The binder covers a patch on a Hypericibacter sulfite reductase made up of a short helix, the proline-containing loop that follows it, and the strands and loops alongside. The helix exposes both hydrophobic side chains and arginines.

Target sequence: MTAQIVTANNLLDGAVVYRTPEGRWTTHIGAAQGAAGEAEAKALLAQAEADALHQIVVGPYLVEVEGAPGHWEYKSWRERIRAEGPTVPHDFTPEAEPRRTANGRE

The starting design is a 79-residue minibinder: SFEEIKEKYFNKFSDPSLRAIMATGWDKFLKPLDKEDFDEKKLEKKLEIINESYGGKNPPASYFLQDIALDLLEEKEKQ

In silico complex, binder last:
Amino acid sequence: MTAQIVTANNLLDGAVVYRTPEGRWTTHIGAAQGAAGEAEAKALLAQAEADALHQIVVGPYLVEVEGAPGHWEYKSWRERIRAEGPTVPHDFTPEAEPRRTANGRE
Amino acid sequence: SFEEIKEKYFNKFSDPSLRAIMATGWDKFLKPLDKEDFDEKKLEKKLEIINESYGGKNPPASYFLQDIALDLLEEKEKQ
Repeated sequence: MTAQIVTANNLLDGAVVYRTPEGRWTTHIGAAQGAAGEAEAKALLAQAEADALHQIVVGPYLVEVEGAPGHWEYKSWRERIRAEGPTVPHDFTPEAEPRRTANGRE
Repeated sequence: SFEEIKEKYFNKFSDPSLRAIMATGWDKFLKPLDKEDFDEKKLEKKLEIINESYGGKNPPASYFLQDIALDLLEEKEKQ
């Protein structure tokens, strides 16, 4: 299925990240929250723009993907390069999250 | 335009050291593309060189130069 997800760059290290349903940012595109409709996509982008206002990420925007939650695939060469490199770290680490808030909940 | 795309990203940086590193990388790797034909293959090779130059030393510069380069290709493909 075709859906839209939100991508941006992590402010601290520039890494390409995707917004999750929990409102966190990950380098794993499959964990991104998908929107099947235009109204849902606009709502996701608005939430991401609030995160950019709080200086968590830079330049959030919607991108089109295919698949299903957990299995999103890029539709363009541009988004493949952003997700896979050559700049992408080979070992994933949680430094894509600038604070430990994602793991700091009770 | 190339300059508009450059300024889209450069206006986001407050750190003068990062701005200087980005300006050098722009002049060396990206600005020359304005006078050249390039495609995904040529750009991918340039991105490898950019990553070799900055990836371990200044990851923000490497990632943002990559995004600028991607915007430049997108702009060229719409011509």

Binder helix 3 lies against target W77, I81 and P86, while helix 4 runs from target D13 and G14 across to R78 and R82. All structures here are computed, and every change in binding is a model's prediction about the interface rather than a measurement. Edits always refer to binder residues, and each design is built on, and compared with, the best design so far.

The first design is K12→I + S62→D + D67→E. K12, in helix 1, rests on target V58. In helix 4, S62 grazes target T87, and D67 hydrogen bonds to target N9 and forms a salt bridge with R82. The combination is expected to help, and all three edits are kept. I12 and D62 have the same partners as before, but E67 now lies against target N9 and R82 and pairs with both R78 and R82. Binder F64 also picks up target V58. Glutamate's extra methylene plausibly lets one carboxylate serve two arginines, though the edits aren't tested separately.

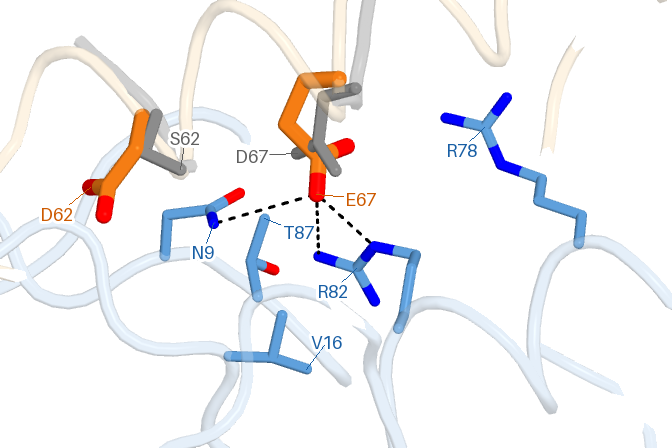
D67→E and S62→D with target N9, V16, R78, R82 and T87, showing old side chains in gray, new ones in orange and target residues in blue. Throughout, dashed lines are the polar contacts of just the one model drawn; only those that persist from model to model count as bonds in the text.

Next is E40→K + K42→E + L47→M, all in helix 3. E40 leans on target W77, L47 sits on target P86, and K42 has no lasting partner. This is expected to be a weaker binder and is dropped. K40 still meets W77, and M47 reaches target I81 as well as P86. However, binder L43 leaves W77, and binder E44 trades its salt bridge with target R80 for contact with W77. A shift in how the helix sits may outweigh methionine's extra reach.

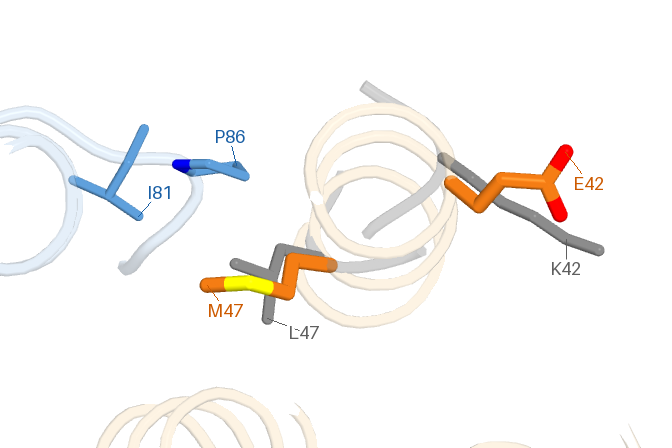
L47→M and K42→E, with target I81 and P86.

With E40→R + E44→K + P60→E, the residues replaced are E40 on target W77, E44 on target R80 and I81, and helix 4's P60 on target D13. The calculation strongly disfavors the set, which is discarded. No reliable bound arrangement emerges, so there are no new contacts to read. Repulsion is a reasonable guess, since a lysine replaces the partner of R80 and a glutamate replaces the neighbor of D13.

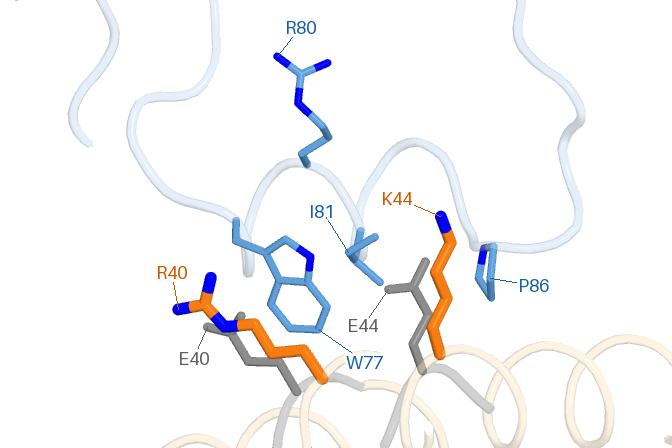
E44→K and E40→R, with target W77, R80, I81 and P86.

E67→N on its own changes the glutamate that touches target N9 and bridges R78 and R82. It is predicted to be highly deleterious, so E67 stays. The model cannot place this binder with confidence. Asparagine is shorter and neutral, and because the starting design docks with a similarly sized aspartate, the missing charge is the likelier cause.

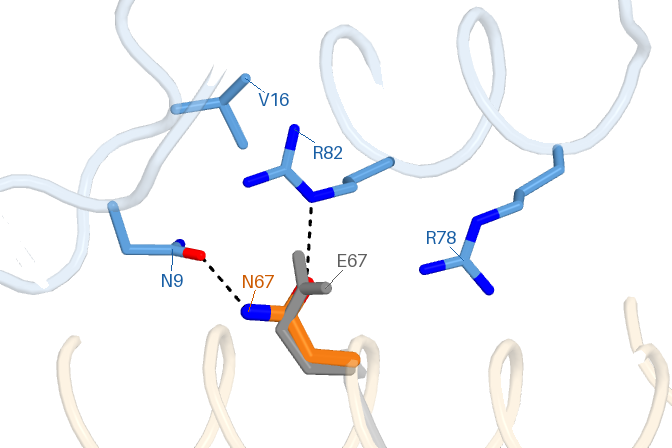
E67→N, with target N9, V16, R78 and R82.

In helix 3, N51→V replaces a side chain that touches target P86 and T87 and hydrogen bonds to the P86 backbone. The edit is predicted to be neutral and isn't adopted. Valine keeps both contacts without the hydrogen bond, suggesting that the bond is worth little or that nonpolar contact makes up for it.

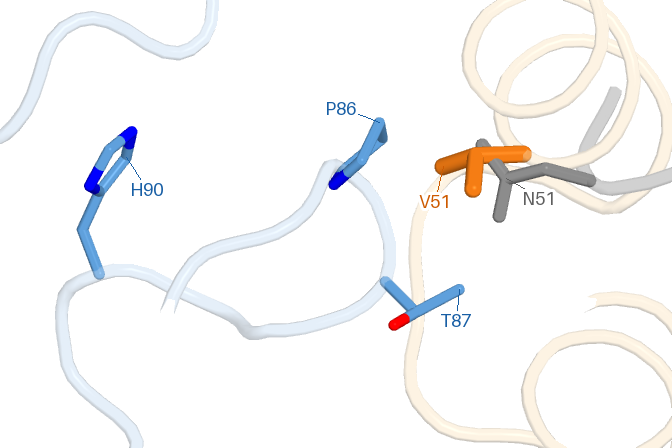
N51→V, with target P86, T87 and H90.

F64→M alters the helix 4 ring that covers target N9, G14 and V58. This is expected to reduce affinity, and phenylalanine is retained. M64 reaches only N9, while neighboring binder Y63 moves from target T87 toward V88 and P89. Glycine leaves its backbone exposed, and a broad, flat ring probably covers that surface better than a flexible chain.

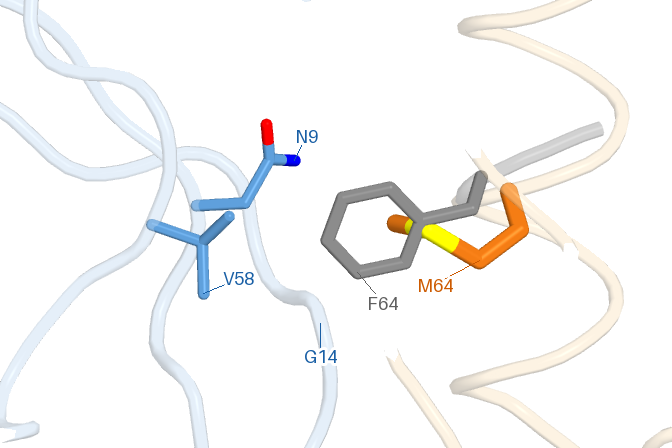
F64→M, with target N9, G14 and V58.

The next design carries A23→E + E48→S + N51→K. A23, in helix 2, has no regular contact with the target. E48 lies on target P86, and N51 has the P86 and T87 contacts just described. The calculation favors this set, making it the best design so far. S48 hydrogen bonds to the target T87 backbone, K51 rests on P86, and E23 remains out of contact. Binder E44 gains P86 and hydrogen bonds to target W77 and the T87 backbone, while binder Y63 and Q66 let go of T87. A smaller residue at 48 may let helix 3 settle against the loop, but the gain belongs to the three edits together.

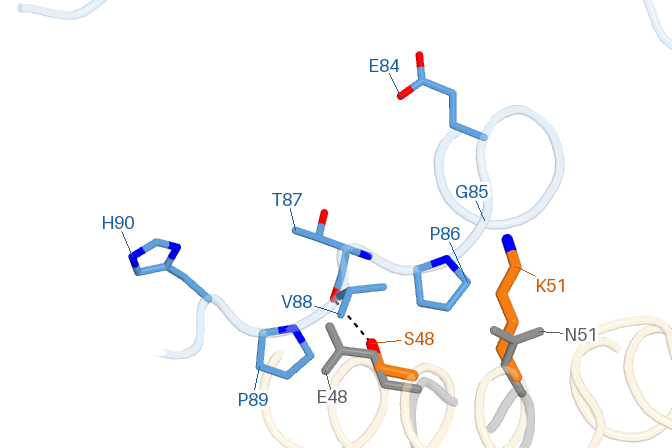
N51→K and E48→S, with target residues E84 through H90.

E40→D + F64→L + D71→A affects E40 on target W77, F64 on target N9, G14 and V58, and helix 4's D71, which pairs with target R78. The result is expected to be a much weaker binder and is set aside. D40 keeps W77, but L64 has no consistent target contact and A71 only brushes R78. Losing the ring and a salt bridge together probably explains the drop, and a new contact between binder F13 and target L11 doesn't compensate.

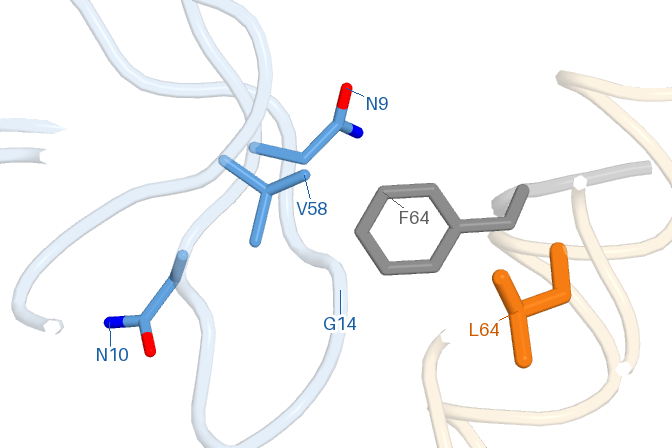
F64→L, with target N9, N10, G14 and V58.

E67→N now appears on this updated background, where E67 still contacts target N9, R78 and R82. It is expected to hurt badly and is not kept. This time the model gives a usable complex, with N67 hydrogen bonded to N9 and R82. Both of the position's salt bridges are gone, as are binder E44's bridge to target R80 and binder L43's contact with W77. Neutral hydrogen bonds appear to be a poor substitute for charge pairing here.

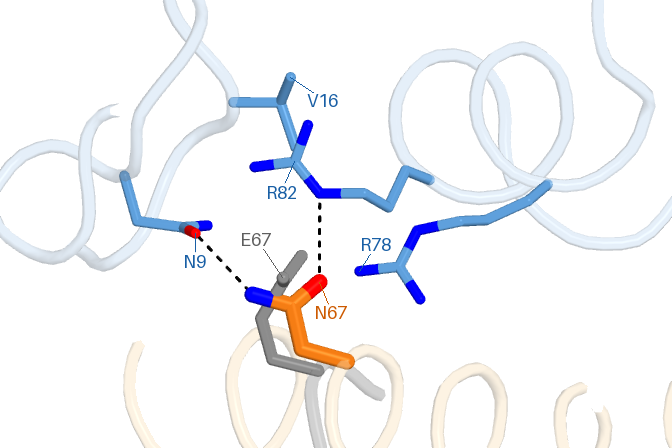
E67→N, with target N9, V16, R78 and R82.

L43→A trims a helix 3 leucine that lies against target W77. The edit is predicted to be deleterious, so leucine stays. Alanine still touches W77, and binder L47 gains contact with target W77 and I81. A methyl group presumably buries less of the indole ring, even with a neighbor filling in.

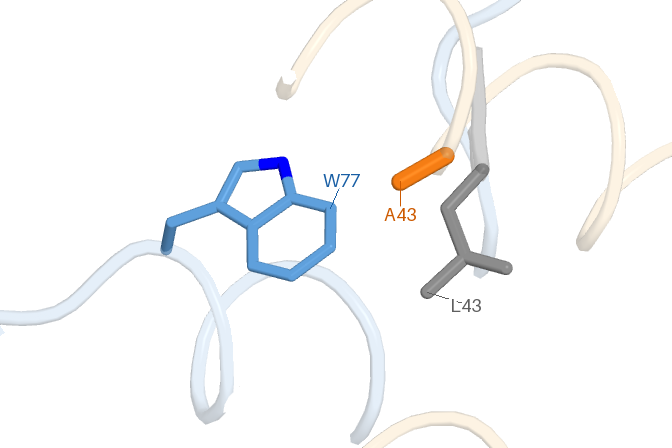
L43→A, with target W77.

In I12→M + L47→W + Q66→I, the outgoing residues touch target V58, P86 and I81, respectively. A large loss of affinity is expected, and none of the edits goes forward. The model finds no convincing way to dock the variant. Tryptophan may be too bulky between helix 3 and the target loop, but the other two edits could also be responsible.

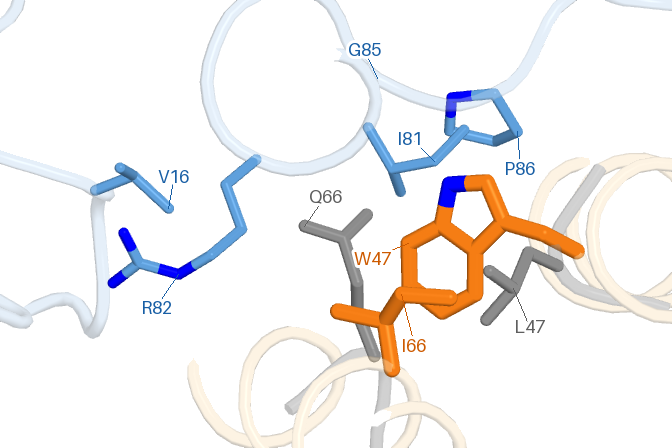
Q66→I and L47→W, with the variant laid onto the earlier design's pose beside target V16, I81, R82, G85 and P86.

P60→L changes a proline near the start of helix 4 that touches target D13. It is expected to enhance affinity and becomes part of the best design so far. L60 keeps D13 and extends to target L12. As this is a lone edit, the benefit can be assigned to it, and the likely source is added hydrophobic contact between the two leucines.

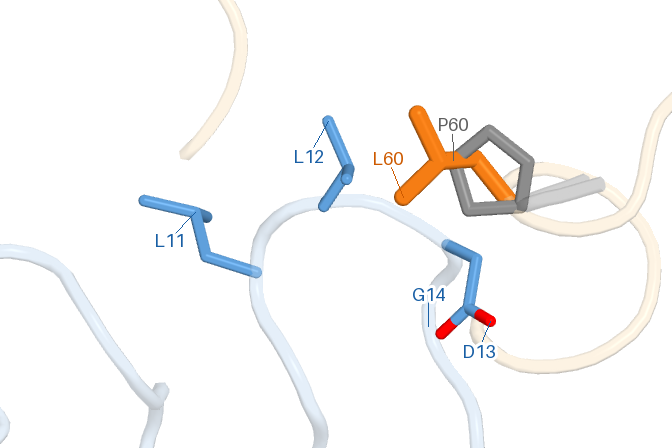
P60→L, with target L11, L12, D13 and G14.

Then comes E40→D + K45→Q + P59→I. E40 rests on target W77, K45 in helix 3 has no stable partner, and P59 in helix 4 sits on target D13. This design is strongly disfavored by the calculation and is dropped. D40 stays on W77, Q45 stays unengaged, I59 hardly reaches D13, and binder E67 even gains a hydrogen bond to target N9. These modest contact changes don't explain so large a drop.

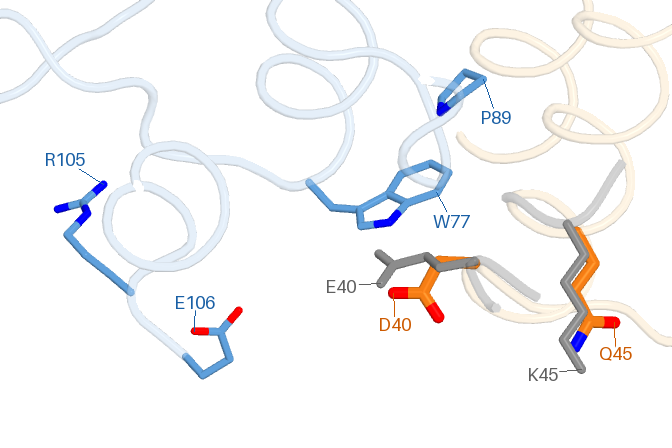
K45→Q and E40→D, with target W77, P89, R105 and E106.

K45→Y + Q66→L + E67→T replaces the unengaged K45, the Q66 that lies on target I81, and the E67 that bridges target R78 and R82. The trio is predicted to be very deleterious and is left behind. No trustworthy complex is obtained. Removing the charge at 67 could be enough, judging by the asparagine variants, so this says little about the other two positions.

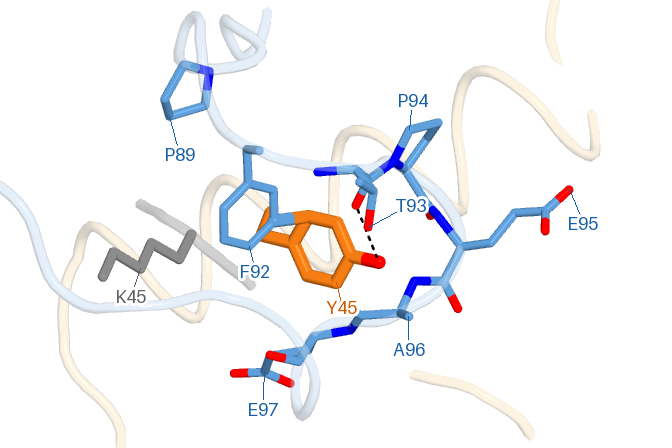
K45→Y, with target P89 and F92 through E97.

E67→K reverses the charge of the side chain lying by target N9, R78 and R82. It is expected to make a far weaker binder, and glutamate remains. The binder's placement becomes uncertain, consistent with a lysine being repelled by two arginines.

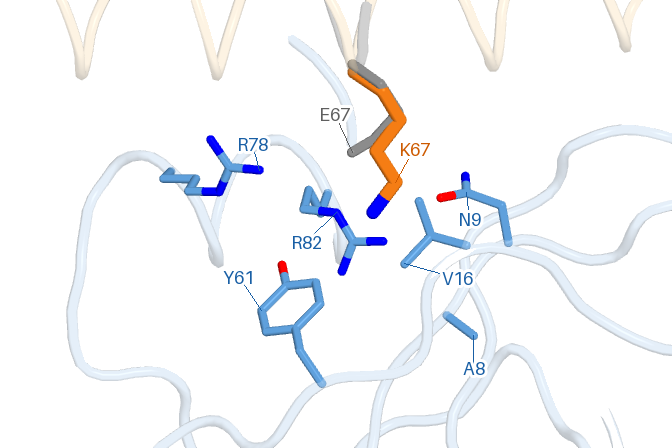
E67→K, with the variant laid onto the earlier design's pose beside target A8, N9, V16, Y61, R78 and R82.

E67→N is also tried with L60 in place, starting from the same contacts with target N9, R78 and R82. The calculation heavily disfavors it, and it is discarded. N67 hydrogen bonds to N9 and R82, and binder Q66 finds the target backbone at I81 and R82. Meanwhile binder L43 slips off target W77, and binder E44 loses its bonds to W77 and R80. The added contact at 60 apparently can't offset the missing carboxylate.

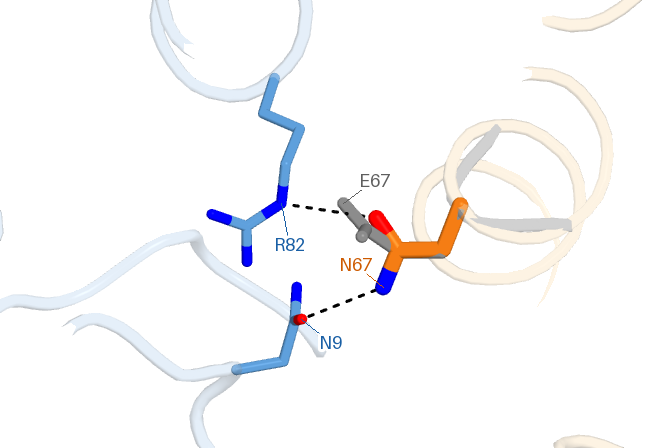
E67→N, with the old binder laid onto the new pose beside target N9 and R82.

L70→F enlarges the helix 4 leucine nestled among target W77, R78, I81 and R82. The edit is expected to hurt a great deal, so L70 is kept. Phenylalanine touches the same residues, so the contacts alone don't account for the result. The rigid ring may fit poorly in a hollow that suits leucine.

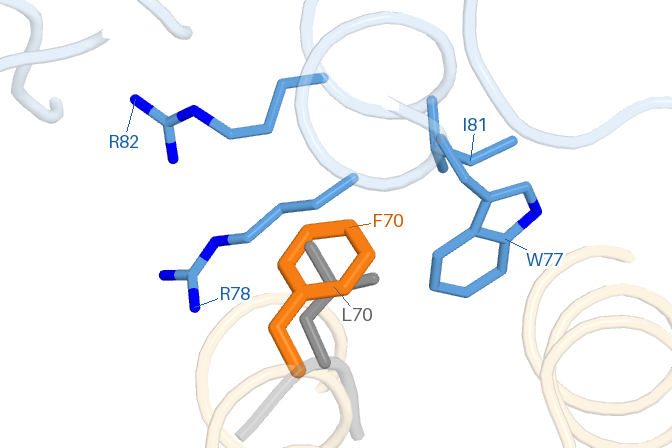
L70→F, with target W77, R78, I81 and R82.

The best design overall carries K12→I + A23→E + E48→S + N51→K + P60→L + S62→D + D67→E. It is expected to be a much stronger binder than the start, and its interface is modelled with confidence.

Final sequence: SFEEIKEKYFNIFSDPSLRAIMETGWDKFLKPLDKEDFDEKKLEKKLSIIKESYGGKNPLADYFLQEIALDLLEEKEKQ

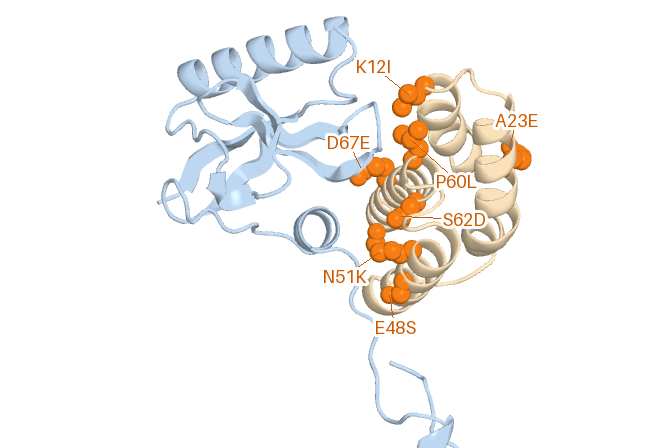
The final complex, with the target pale blue, the binder pale orange, and side chains that differ from the start as orange spheres.

For this target, the predictions most clearly favor an acid at binder position 67, with glutamate reaching both target R78 and R82. Binder D71 and E74 add pairings with R78, and binder E44 pairs with R80, although these aren't tested singly. The favored nonpolar residues are leucine at 43 against target W77, leucine at 70 among the target helix's side chains, phenylalanine at 64 over target G14 and V58, and leucine at 60 reaching target L12. Binder position 51, beside target P86, looks more tolerant, taking valine with no predicted change and lysine as part of a favored set.

The predictions argue against neutral or positive residues at 67, shrinking 43, putting phenylalanine at 70 and giving up the ring at 64. Edits at 40, 47 and 66 appear only in disfavored combinations, so they call for caution, but their individual effects remain unknown.